Designing a Minibinder for Ribosomal Protein bS6

The target is bS6, a protein of the small ribosomal subunit, here from Bacillota. The binder is a helical miniprotein of 65 residues.

Target sequence: MNKYEVMFIAKPLEEAEVDPIVELVSNLLTKNGCTIEKVDRWGKRHLAYPVKKQADGYYVLINFEGEPDVIKEIDRVIKIHDTILKHLIVKIDE

Starting binder sequence: SLEAIRRLAYKSPEAFIRAMEAILRAADPETRRRLVEEFKDFIGRVPVSREDRRQFIAGLLDLEQ

Predicted structure:
């Protein structure tokens, strides 16, 4: 079990429309045997440059624990969802 | 150098993000890709606050093309 953070940027939707996206990512993590420690919704922010024709994005950070061998699959699955503009998974060494 | 970048991350996450942005924008694609991986690995090893780390990750994410 390692500690990770994933930050993803969803399309700049209303809170109620972001909820299913957050749930989708959270369920992907738990389905792969991960334990979620914290979900932080940073909210809507202006992007440094447009992504998929969006000028803004909705930023979410999730702290979780999981086995290193599932991270590549989690990364791949997040990447194919159209509502997620960008994401980054970081391993936390502590 | 990573040591200089490491020291900057401790002092000012905003200044670090701007310096990182300048370095990455100036780098060729191969160097940029390597630097993003190094910065990603770096932030996981330093004892920064959760808020500072989330700003740093957002900066990397914003610059990843």
């Amino acid at each position: 079990m390692n500690k990770y953070e994933v930050m993803f940027i969803a399309k700049p939707l209303e809170e109620a429309e972001v909820d299913p996206i957050v749930e989708l990512v959270s369920n992907l993590l738990t389905k792969n045997g991960c334990t979620i420690e914290k979900v932080d919704r940073w909210g809507k922010r202006h992007l440094a440059y447009p992504v998929k024709k969006q000028a803004d994005g909705y930023y979410v950070l999730i702290n979780f624990e999981g086995e290193p061998d599932v991270i590549k699959e989690i990364d791949r699955v997040i990447k194919i969802h159209d509502t997620i503009l960008k994401h980054l998974i970081v391993k936390i060494d502590e | 150098s990573l040591e200089a970048i490491r020291r900057l991350a401790y002092k000012s996450p905003e200044a670090f993000i701007r310096a990182m942005e300048a370095i990455l924008r100036a780098a060729d694609p191969e160097t940029r890709r390597r630097l993003v991986e190094e910065f990603k690995d770096f932030i996981g090893r330093v004892p920064v606050s959760r808020e500072d780390r989330r700003q740093f990750i957002a900066g990397l994410l914003d610059l990843e093309q």

The site lies mostly on the target's strands. There the target offers nonpolar side chains, including M7, I9, W42, L88 and V90, alongside charged ones such as E5, K38, D40 and K86, while its loops add Y49, I92 and D93. The binder meets this surface with its third and fourth helices and its tail. Every structure and outcome here is a computed prediction, untested by experiment.

Each round makes substitutions in the incumbent, the best binder so far, and is judged against it.

Round 1. What happens with K40L in the third helix and L61Y in the fourth?

Result: The variant ranks far lower, and the starting design stays. Binder K40 originally rests on target L88, while binder L61 nestles among target M7, I9, K86, H87 and L88. The variant cannot be placed reliably on the target. Tyrosine may be too large and polar for the leucine's niche, though either substitution could be responsible.

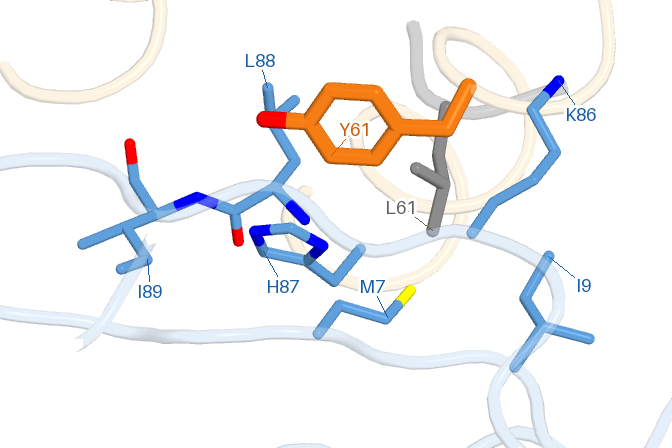
L61Y, laid onto the earlier pose near target M7, I9 and L88, with the old side chain gray, the new one orange and target residues blue. Only one of the repeated predictions is pictured each time, with dashes for its possible hydrogen bonds; the description keeps to bonds found in a majority of the models.

Round 2. How about I57R in the fourth helix with E64F in the tail?

Result: The pair is predicted to be very harmful and is dropped. Binder I57 lies against target E5, M7 and V90, and E64 makes backbone hydrogen bonds to target Y49 and K86. No trustworthy complex emerges. One plausible cost is forcing arginine's charge into a largely nonpolar contact.

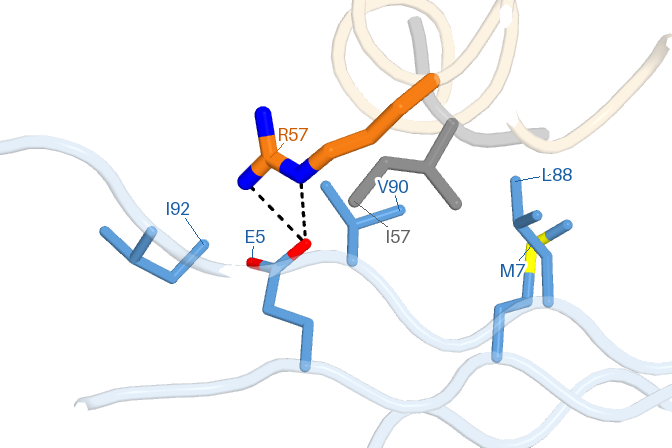
I57R with target E5, M7 and V90.

Round 3. What do R54Y in the fourth helix and E64L in the tail do?

Result: The rank is essentially unchanged, so the incumbent stands. Like the arginine, binder Y54 touches target W42 and L61, and it adds contact with target E5 and a hydrogen bond to target N63. Meanwhile binder L64 keeps the backbone bond to target K86 but not Y49, and binder I57 leaves target E5. The gains and losses may cancel.

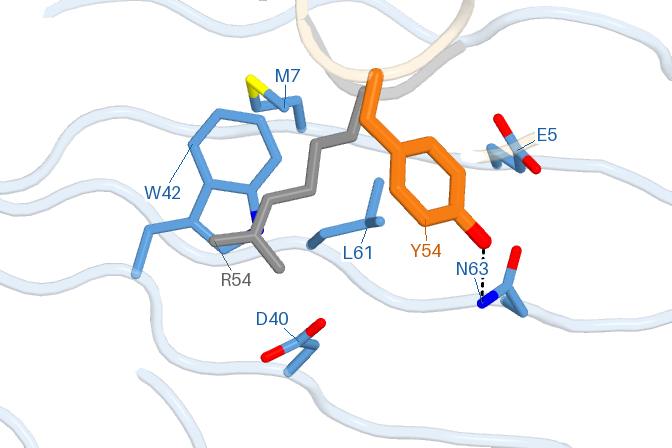
R54Y among target E5, W42, L61 and N63.

Round 4. Suppose we combine F16G in the second helix with K40R in the third?

Result: This design ranks far higher and becomes the incumbent. Binder position 16 has no lasting contact with the target before or after, and R40 leans on target L88 as the lysine does. Elsewhere, binder R50 gains a salt bridge to target E37 and contact with target N63, binder R54 reaches target E5, and binder R53 loses its salt bridge to that glutamate. These shifts do not readily explain so large a gain, and neither substitution can take sole credit.

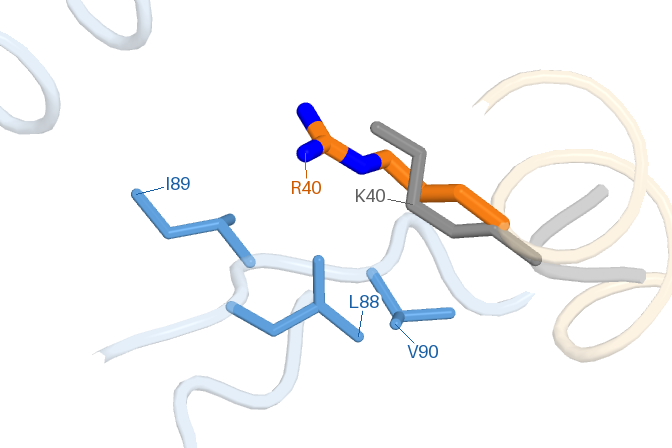
K40R beside target L88, I89 and V90.

Round 5. What follows from L60V and D62G, both in the fourth helix?

Result: The predicted effect is strongly negative, and neither is kept. In the incumbent, L60 covers target L88, while D62 hydrogen-bonds to target Y59 and makes a backbone bond to target K86. The variant's position is uncertain. Valine is shorter, glycine has no side chain, and both are poor helix formers, so packing and helix stability may suffer together.

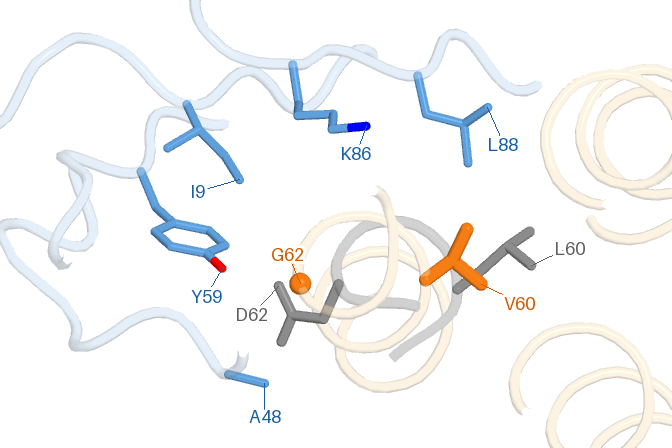
D62G and L60V with target Y59, K86 and L88.

Round 6. Staying on that helix, what about R50K with L61T?

Result: The pair is expected to reduce affinity sharply, so the incumbent remains. Binder R50 pairs with target E37 and touches target N63, and binder L61 sits against target M7 and I9. The new contacts cannot be read with confidence. Lysine preserves the charge, so suspicion falls more on the small, polar threonine, although it is not tested alone.

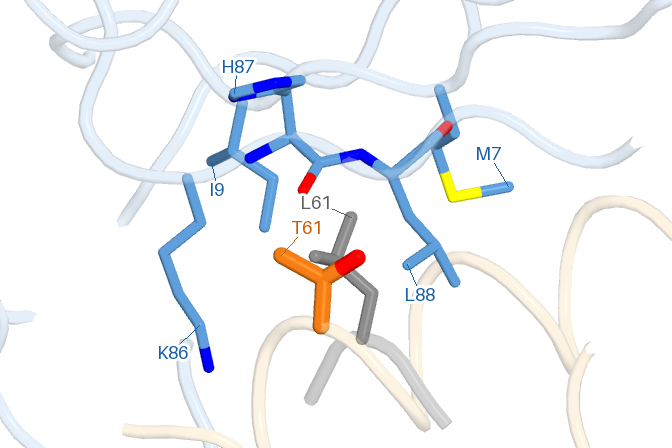
L61T, overlaid on the earlier pose, near target M7, I9, K86 and H87.

Round 7. How does the binder fare with R54M in the fourth helix and E64A in the tail?

Result: It ranks much lower, and both are discarded. Binder M54 still touches target W42 and L61 but lacks the arginine's salt bridges to target E5 and D40 and its hydrogen bond to target N63. Binder A64 only grazes target K86, where the glutamate makes a backbone bond. Binder R50 switches from target E37 to D40, and binder R45 gains a salt bridge to target D93. We cannot tell from this pair which of the lost contacts matter.

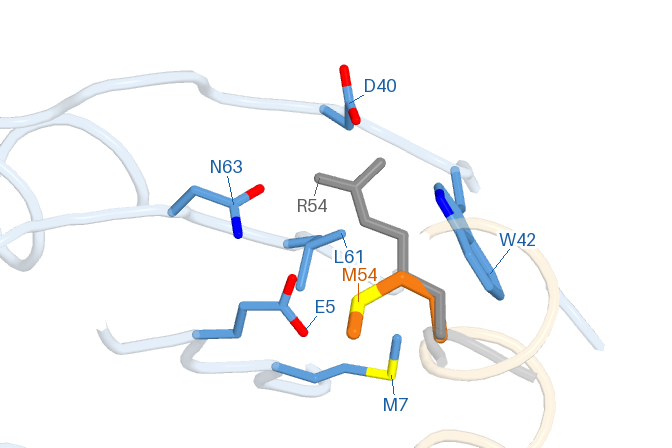
R54M with target E5, D40, W42 and N63.

Round 8. What would you expect of G44L in the third helix and L61M in the fourth?

Result: Together they are predicted to be severely harmful, and the incumbent holds. Binder G44 makes a backbone-to-backbone hydrogen bond with target D93, and binder L61 fills the niche by target M7 and I9. The variant finds no dependable docking position. A side chain at 44 might obstruct the close backbone approach, and flexible methionine might fit less snugly than leucine.

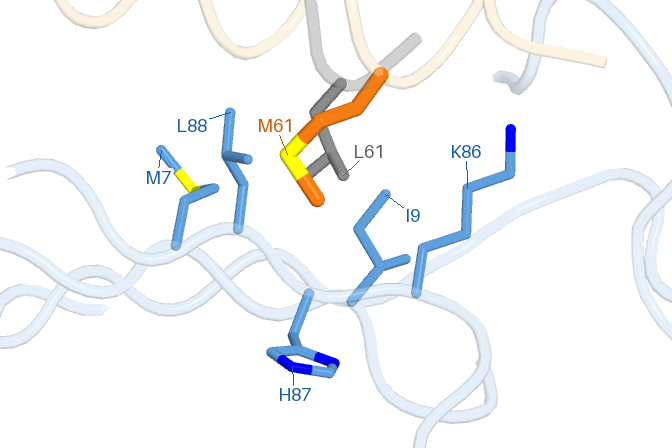
L61M among target M7, I9, K86 and H87.

Round 9. What does Q55R, in the fourth helix, do alone?

Result: It is predicted to be harmless but brings no clear gain, and is not adopted. Glutamine and arginine both merely brush target W42, which suggests that this position lies at the margin of the interface.

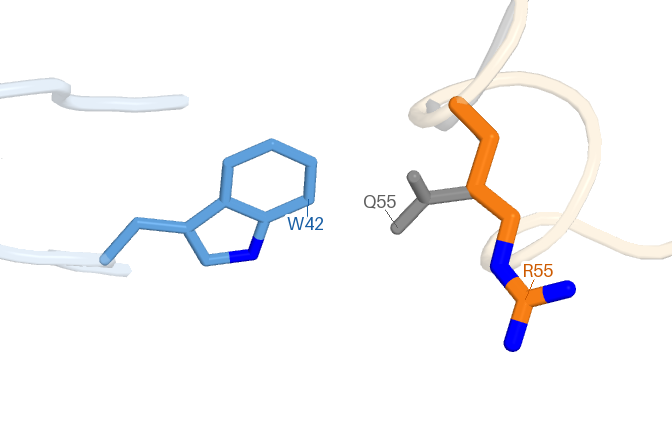
Q55R next to target W42.

Round 10. And E64M alone, in the tail?

Result: It is expected to enhance affinity, and the variant takes over as incumbent. Binder M64 retains the backbone bond to target K86, adds one to target Y49 and settles against target L88. A flexible nonpolar side chain probably suits that leucine better than a carboxylate does. Farther away, binder R40 gains a hydrogen bond to the backbone of target I89, and binder R45 a salt bridge to target D93.

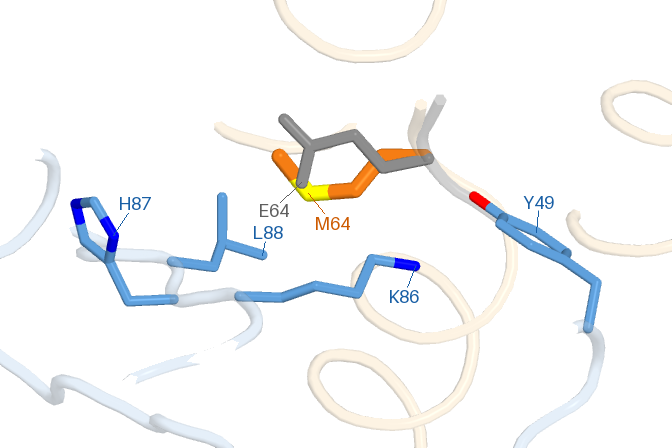
E64M with target Y49, K86 and L88.

Round 11. What comes of L60W in the fourth helix?

Result: The variant ranks far lower and is set aside. Binder L60 lies against target L88, and with tryptophan there the complex is no longer convincingly modelled. The bulky ring probably cannot fit the space that leucine occupies.

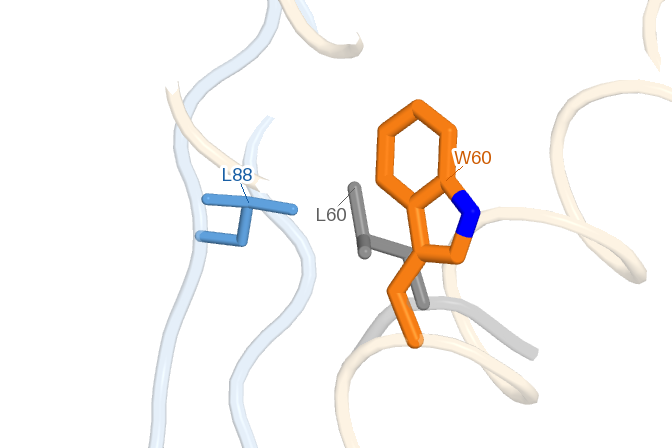
L60W beside target L88.

Round 12. How do Q55E in the fourth helix and M64E in the tail compare with the incumbent?

Result: The predicted effect is negative, so Q55 and M64 stay. Binder E55 makes fuller contact with target W42 than the glutamine does. Binder E64 keeps both backbone bonds but loses the contact with target L88, and binder R40 loses its bond to target I89. Since this reverses round 10, removing the methionine is the likelier cause.

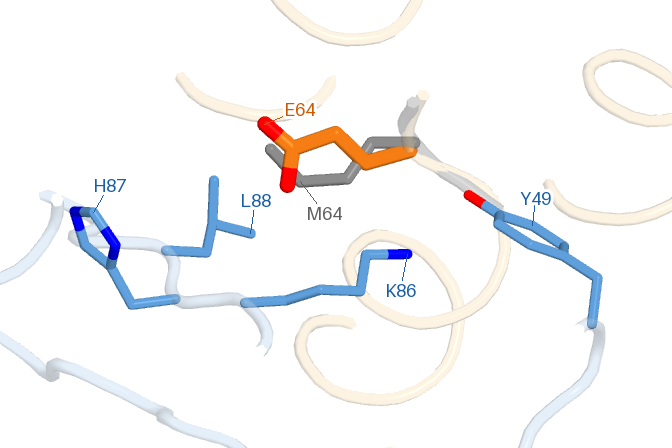
M64E near target Y49, K86 and L88.

Round 13. What if we make P47K, in the loop before the fourth helix, and R54A within that helix?

Result: The pair is predicted to be helpful, and both enter the incumbent. Neither residue at binder position 47 holds a steady contact with the target. Binder A54 touches only target W42, giving up the arginine's salt bridge to target D40 and hydrogen bond to target N63, but also removing a positive charge close to target K38. Binder L61 gains contact with target L88. Less repulsion or a changed loop might account for the gain. Either way, the arginine's polar contacts appear dispensable here, so their loss alone is a poor explanation for round 7.

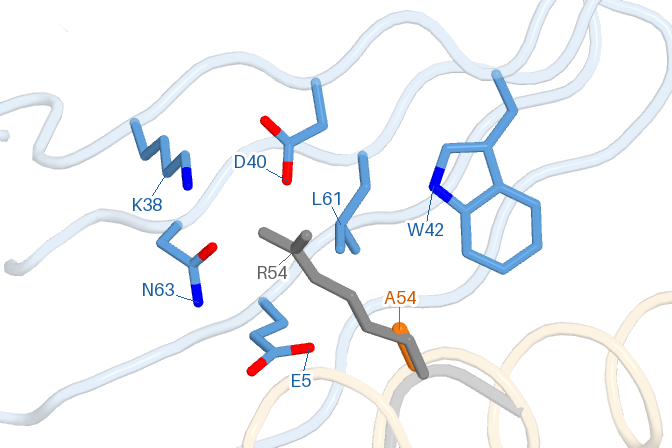
R54A with target K38, D40, W42 and N63.

Round 14. Where do R45Y in the third helix and R53L in the fourth leave us?

Result: They are expected to reduce affinity greatly, and neither carries forward. In the incumbent, R45 forms a salt bridge with target D93, and R53 lies along target I92. No reliable arrangement is found for the variant. Losing two positive charges near the target's acidic end may be the cost.

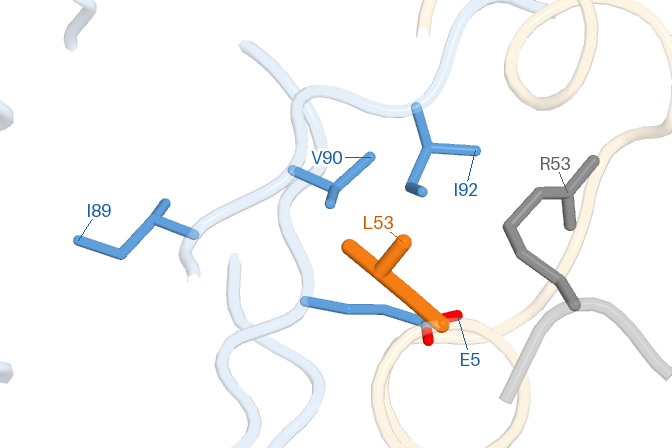
R53L, superimposed on the earlier pose, with target E5, V90 and I92.

Round 15. What is the effect of A58D in the fourth helix?

Result: It is predicted to be very harmful, and the alanine stays. The methyl group of binder A58 tucks against target M7 and W42, whereas the aspartate variant has no well-defined placement. A larger, charged group would probably be crowded and cut off from water between those side chains.

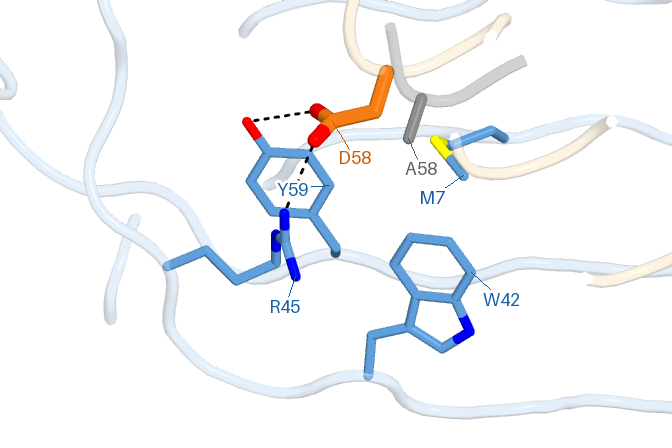
A58D beside target M7 and W42.

Round 16. What about A15L in the second helix with D62Q in the fourth?

Result: The design ranks much lower, leaving the incumbent in place. Binder position 15 makes no consistent target contact in either form. Binder Q62 keeps the hydrogen bond to target Y59 and reaches target L47, A48 and Y49, but loses the aspartate's packing against target Y59 and backbone bond to target K86. Binder R40 also loses its bond to target I89, while binder R53 gains a salt bridge to target E5. The losses may outweigh the gains, or the new leucine may disturb the binder's fold; the contacts do not settle it.

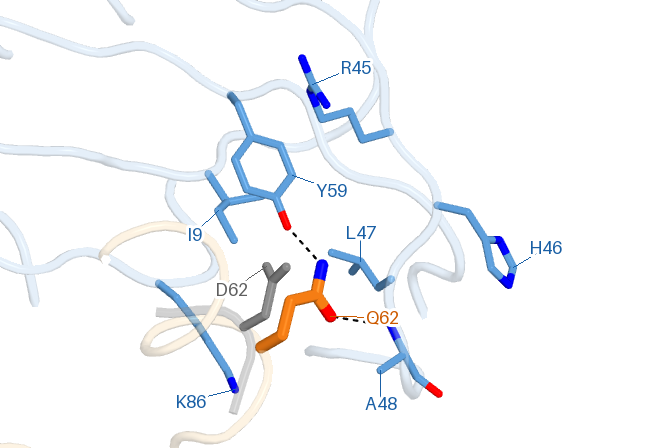
D62Q with target L47, A48, Y59 and K86.

The best design overall comes from round 13. It carries F16G, K40R, P47K, R54A and E64M, ranks far higher than the start, and has a confidently predicted interface.

Final binder sequence: SLEAIRRLAYKSPEAGIRAMEAILRAADPETRRRLVEEFRDFIGRVKVSREDRAQFIAGLLDLMQ

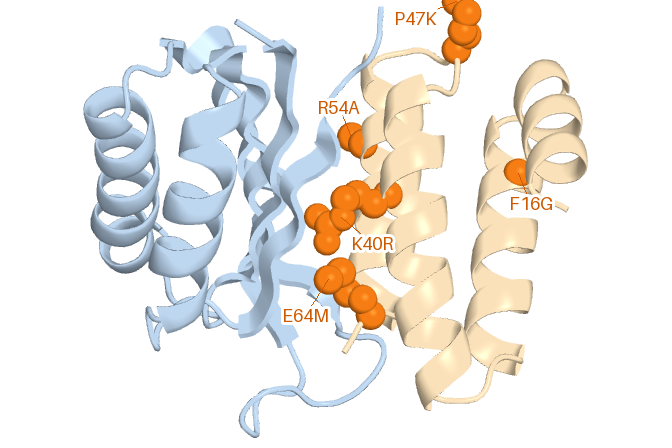
The whole final complex, with the target pale blue, the binder pale orange and side chains that differ from the start as orange spheres.

So what does this target want from a binder? The predictions favor a closely fitted nonpolar face on the fourth helix: isoleucine at 57 against target M7 and V90, alanine at 58 against target M7 and W42, leucine at 60 on target L88, and leucine at 61 among target M7, I9 and L88. Methionine at 64 extends that face and is the only substitution predicted to help when tried alone.

Around this core, the favored binder has arginine at 40 bonding to the backbone of target I89, glycine at 44 and arginine at 45 meeting target D93, arginine at 50 pairing with target D40, arginine at 53 on target I92, and aspartate at 62 bonding to target Y59 and K86. Binder positions 54 and 55 appear more tolerant, and alanine can suffice at 54.

The predictions argue most directly against a negative charge at binder position 58 and a bulky ring at 60. Every variant that replaces binder G44, R45, R50, R53, I57, L61 or D62 also ranks far lower, though always with a second substitution present, so those warnings are less certain.